A tryptophan, set among helices with both nonpolar and charged side chains, marks this site on the acyl carrier protein of Nostocales. The binder is a nanobody, and numbering runs sequentially along each chain. All structures and binding changes here are computed, not measured.

Target: MSNAEQLNIERTVLELLEYFVCEAGQKPQLTDILIDDLKVDGDDFGMDFVLELQRKFQIKIPAKEWNEVFTVQDVVNLVKRFYQ

Starting nanobody: QVQLQESGGGLVQPGGSLRLSCAASGFTFSDYAMGWFRQAPGKEREFVAASIVSPFLRNYADSVKGRFTISTDNAKNTVYLQMNSLNSGDTAVYYCAATTAEYLLSPRPEEYDYWGQGTQVTVSS

At the start, the binder's CDR2 residues I52, F56 and L57 surround that tryptophan, target W66, while S30, V53 and S54 make backbone hydrogen bonds to target N67. CDR3 lies against target V50, L51, A63 and K64. Each round modifies the incumbent, the best design so far.

If the binder undergoes V53P and L57I, its complex is predicted to form far less readily. The variant cannot be placed reliably, so any cause is inferred. Proline removes a backbone NH where V53 bonds to target N67, and isoleucine reshapes a side chain resting on target M47, V50, A63 and W66.

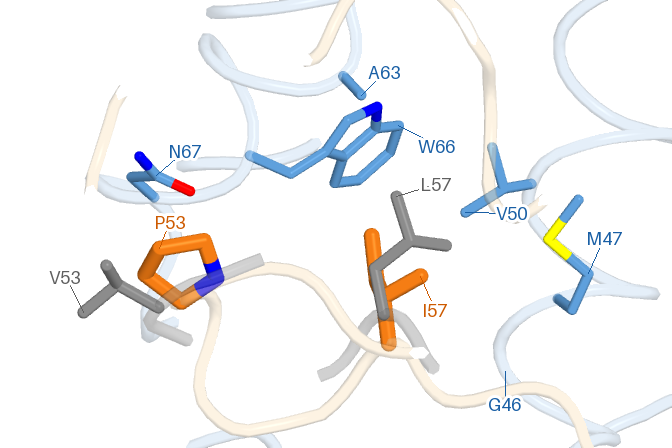
Binder L57I and V53P near target M47, W66 and N67, with old side chains gray, new ones orange and target residues blue. These views use one predicted model apiece and draw its polar contacts as dashes; the text goes by what most predictions agree on, which may be fewer bonds.

The expected effect of S30T with L57F on affinity is strongly detrimental. Again no dependable structure emerges. Threonine may disturb the bond to target N67, or phenylalanine may crowd target W66. The starting design remains the incumbent.

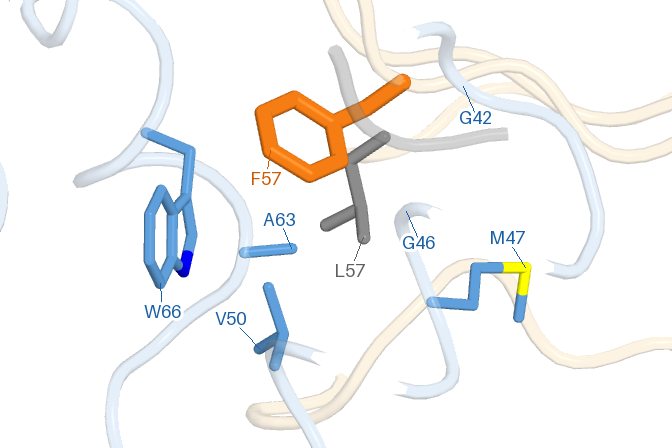
Binder L57F beside target M47, V50, A63 and W66.

Carrying F56L and Y103D, the binder forms a stronger modelled interaction than the incumbent does. Leucine keeps target L34 and V40 and trades G46, F49, V50 and W66 for F45 and V69. Binder Y103 only grazes target A63, whereas D103 forms a salt bridge with target K60. Either the nonpolar fit or the charge pair could outweigh the hydrogen bond lost between binder Y60 and target D43. Both substitutions carry forward.

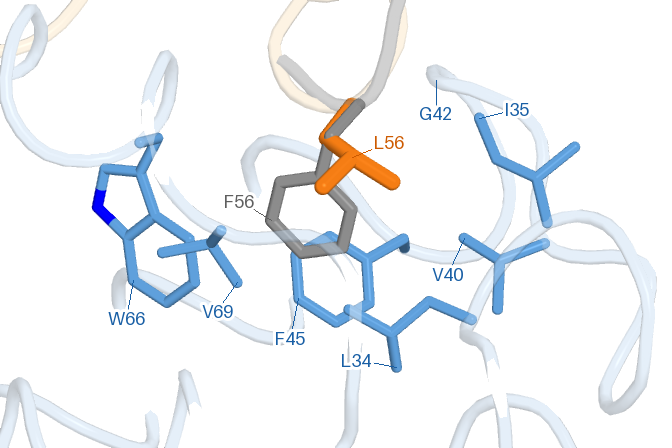
Binder F56L among target L34, V40, F45 and V69.

Under L56R and L104Q, predicted affinity moves sharply downward. The new contacts are uncertain, but both substitutions put polar groups where leucines meet nonpolar surfaces: target L34, V40, F45 and V69 for L56, and target V50 and L51 for L104. Burying such groups is probably costly.

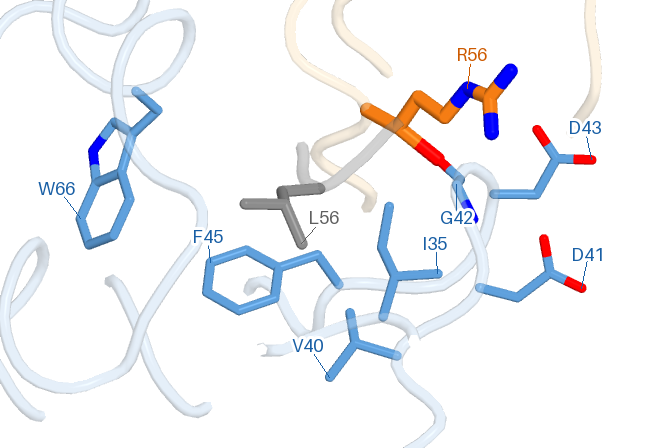
Binder L56R near target I35, V40 and F45.

If the incumbent takes V53N, L56Y and L104Y, the complex is expected to form much less readily. No trustworthy pose separates their effects. The tyrosines may be too large or polar for the leucine sites, and asparagine may unsettle the loop beside target N67.

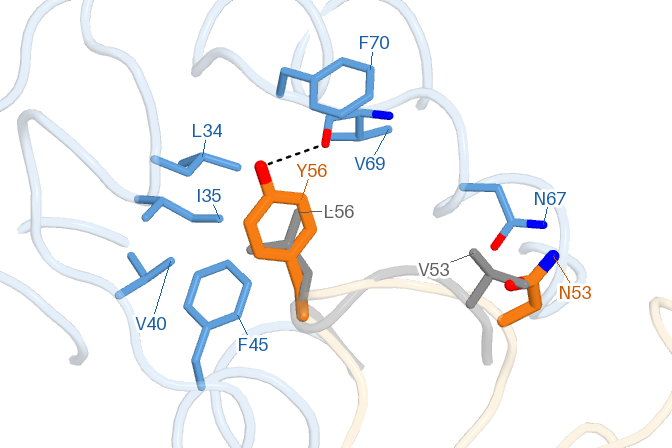
Binder L56Y and V53N with target L34, F45, N67 and V69.

For L57K, E102F and L105Y together, the computed effect on affinity is severely detrimental. The binding geometry is unresolved. Lysine would bring charge against target M47, A63 and W66, phenylalanine cannot keep the salt bridge to target K64, and tyrosine adds bulk where L105 skims target M47.

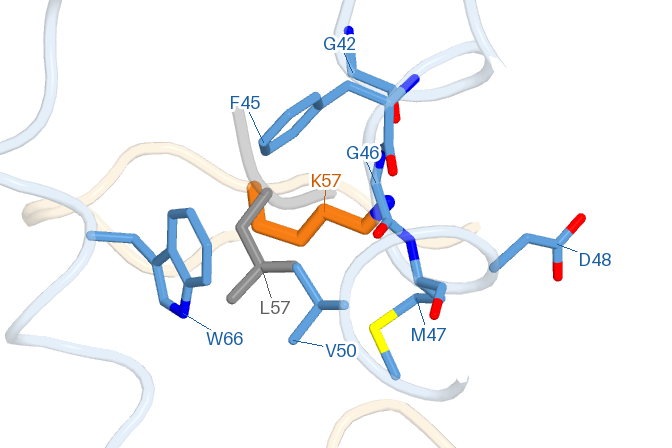
Binder L57K, laid onto the earlier design's pose, near target M47, V50 and W66.

With I52L and P55L, the modelled interaction is far weaker than the incumbent's. Binder L52 still meets target A63, W66 and N67. L55, however, loses proline's packing on target I35 and its backbone hydrogen bond with target G42, and binder L57 leaves target A63. Proline's rigidity may hold this loop in shape, though the round does not isolate it.

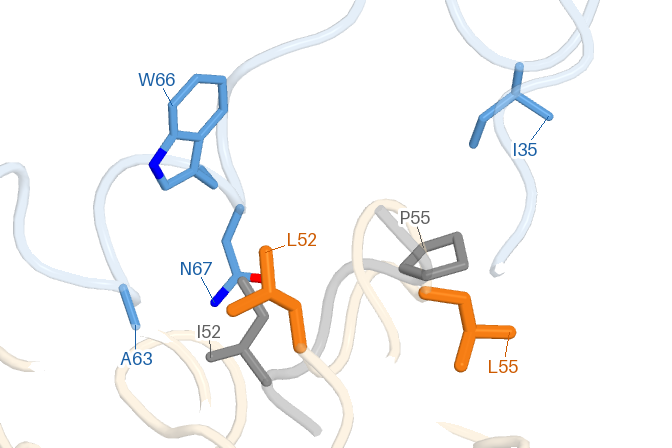
Binder I52L and P55L with target I35, A63, W66 and N67.

Under N59F alone, predicted affinity moves upward. Asparagine rests on target M47, while phenylalanine only brushes target D44 and M47, so the contacts do not explain the gain. F59 joins the incumbent.

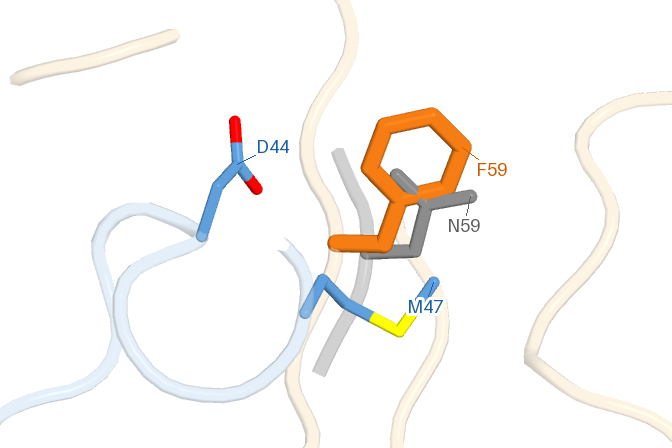
Binder N59F beside target D44 and M47.

If the binder undergoes L104V, the complex is predicted to form less readily. Leucine lies against target V50 and L51, but valine makes only glancing contact with target Q54 and A63. It seems too short for that nonpolar patch, and new packing between binder F59 and target M47 does not compensate.

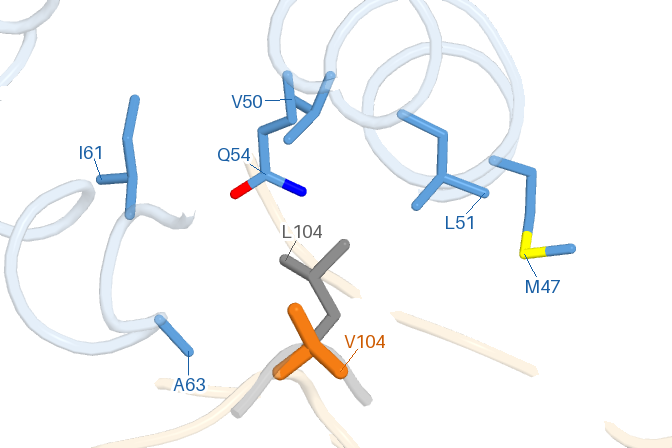
Binder L104V near target V50, L51, Q54 and A63.

The expected effect of L56I, L57I and E102D on affinity is detrimental. I56 exchanges target L34 for I35 and W66, while I57 keeps target W66 but loses M47, V50 and A63. D102 preserves the salt bridge to target K64, and binder Y60 comes off target D43. Branching close to the backbone may suit these leucine sites poorly.

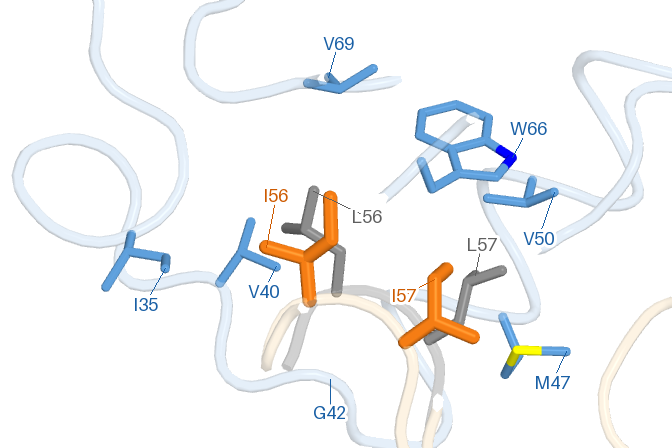
Binder L56I and L57I among target I35, V40, M47 and W66.

Carrying S54D, F59A and L105V, the binder has a much weaker computed interaction than the incumbent. D54 loses serine's hold on target N67, V105 leaves target M47, and A59 scarcely reaches target D44. Binder S30 also loses its bond to target N67, and binder I52 moves from target A63 and W66 to M47. Although binder V53 gains packing on target W66 and N67, the broken hydrogen bonds plausibly matter more.

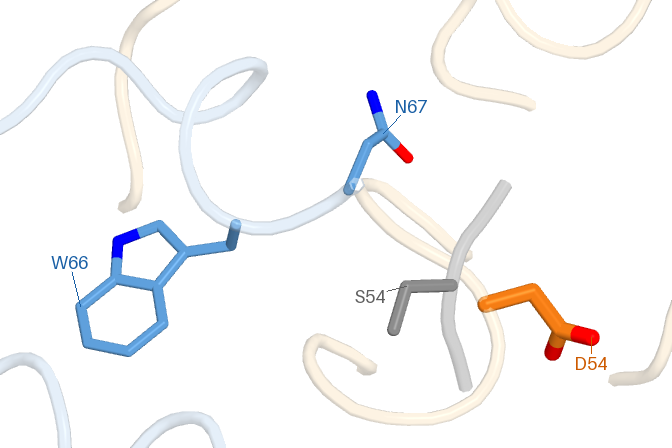
Binder S54D beside target W66 and N67.

Under S30N and L56W, modelled affinity falls steeply. N30 keeps the backbone bond to target N67. Tryptophan retains leucine's partners, adds target I35, G46, V50 and W66, and hydrogen bonds to the backbone of target V69. Binder L104 also gains target M47, but binder S54 and L57 lose packing on target N67 and A63, respectively. The large ring may gain its contacts by displacing its neighbours.

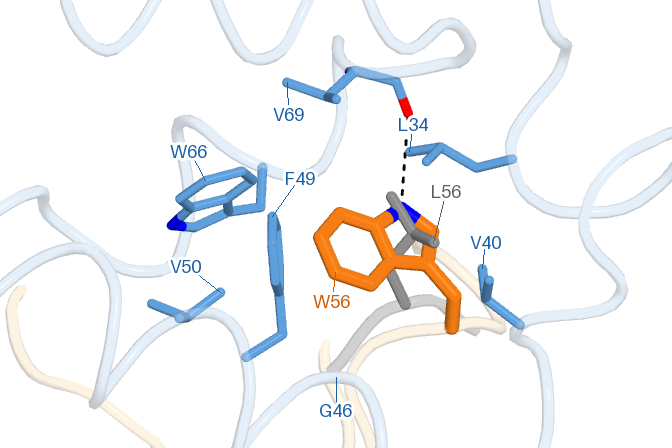
Binder L56W among target L34, V40, V50, W66 and V69.

If the incumbent takes R58Q, F59L and T99V, the complex is expected to form more readily. Q58 keeps arginine's contact with target G42 and adds a hydrogen bond between their backbones, while binder Y60 gains a backbone bond to target D43. L59 only grazes that aspartate, and position 99 has no lasting target contact before or after. Better backbone seating is a reasonable explanation, but no single substitution can be credited. All three are kept.

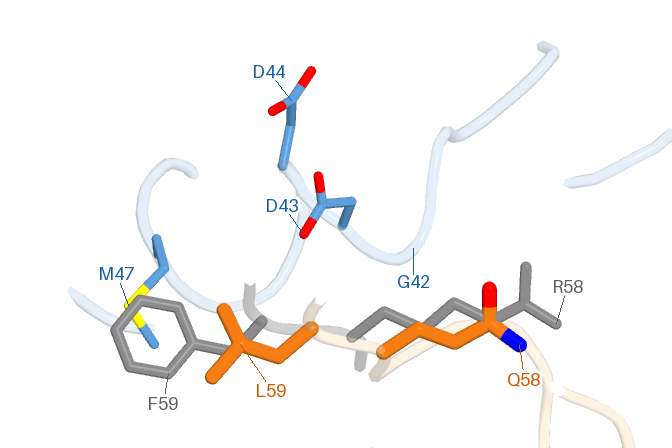
Binder R58Q and F59L with target G42, D43, D44 and M47.

The predicted effect of I52Q, V53I and L104N on affinity is heavily detrimental. Q52 lets go of target W66 and N67, N104 loses target V50 and L51, and I53 touches target N67 without the former hydrogen bond. The nanobody shifts, bringing its P55 onto target V40 and D41, while its S30 and S54 lose their bonds to target N67. Making two nonpolar anchors polar probably contributes.

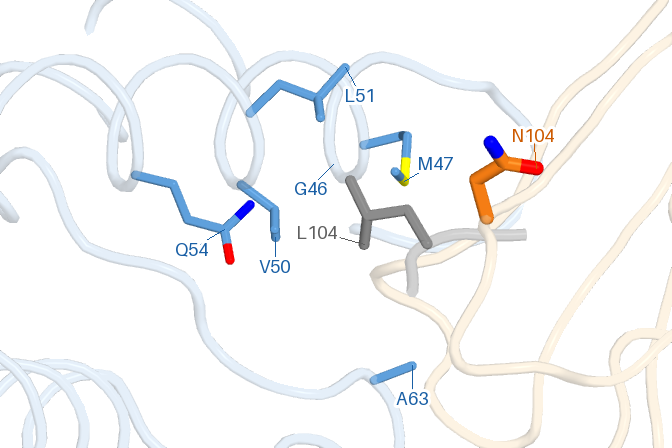
Binder L104N near target M47, V50 and L51.

With L56V and L59Q, the modelled interaction is weaker than the incumbent's. Valine keeps target I35 and F45 and gains W66, but gives up L34, V40 and V69. Position 59 stays at the edge of target D43, so the shorter reach at 56 is the likelier cause.

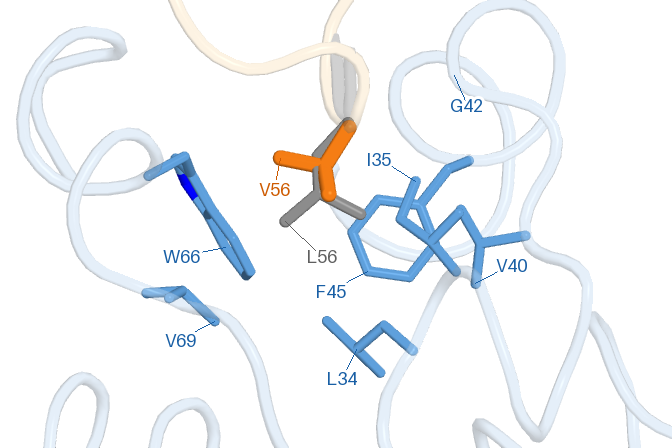
Binder L56V among target L34, I35, V40, F45 and V69.

Under L57V, A101M and E102D, computed affinity moves far downward. V57 keeps target W66 but loses A63. M101 forfeits alanine's backbone bonds with target A63 and K64, D102 loses the backbone bond with target A63, and binder Y60 loses its bond to target D43. Methionine may be too bulky for the close approach that alanine allows.

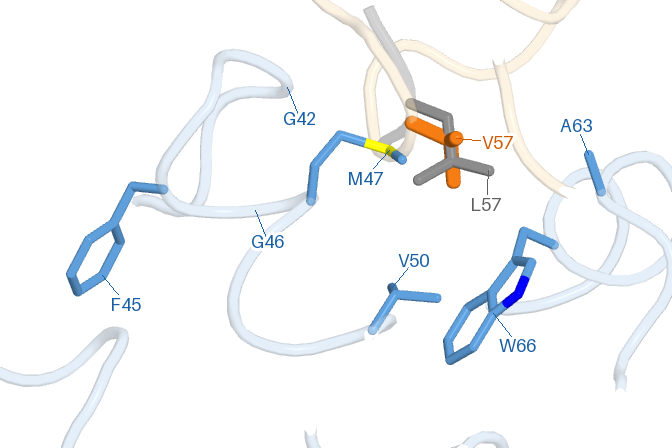
Binder L57V near target V50, A63 and W66.

The best design overall carries F56L, R58Q, N59L, T99V and Y103D. It is predicted to bind far better than the starting nanobody, and its interface is modelled with confidence.

Final nanobody: QVQLQESGGGLVQPGGSLRLSCAASGFTFSDYAMGWFRQAPGKEREFVAASIVSPLLQLYADSVKGRFTISTDNAKNTVYLQMNSLNSGDTAVYYCAAVTAEDLLSPRPEEYDYWGQGTQVTVSS

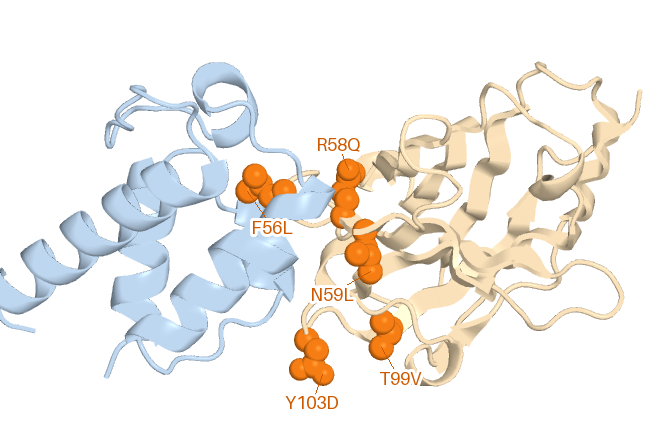
The final complex, with the target pale blue, the binder pale orange and side chains that differ from the start as orange spheres.

The predictions favor medium-sized nonpolar side chains at the binder's core: L56 against target L34, I35, V40, F45 and V69, I52 and L57 against target A63 and W66, and L104 against target V50 and L51. Around these, they favor close backbone contact, with binder S30, V53 and S54 bonding to target N67, Q58 and Y60 to target G42 and D43, and a small A101 and its neighbour E102 to target A63. Binder P55 rests on target I35, and complementary charges pair binder D103 with target K60 and binder K65 with target D43. Position 59 accepts phenylalanine or leucine with little direct contact.

They disfavor polar, charged, aromatic or beta-branched replacements for the binder's leucines at 56, 57 and 104, and larger side chains at 54, 55 and 101. Of these warnings, only L104V is tested alone, so the rest are inferences from combined substitutions.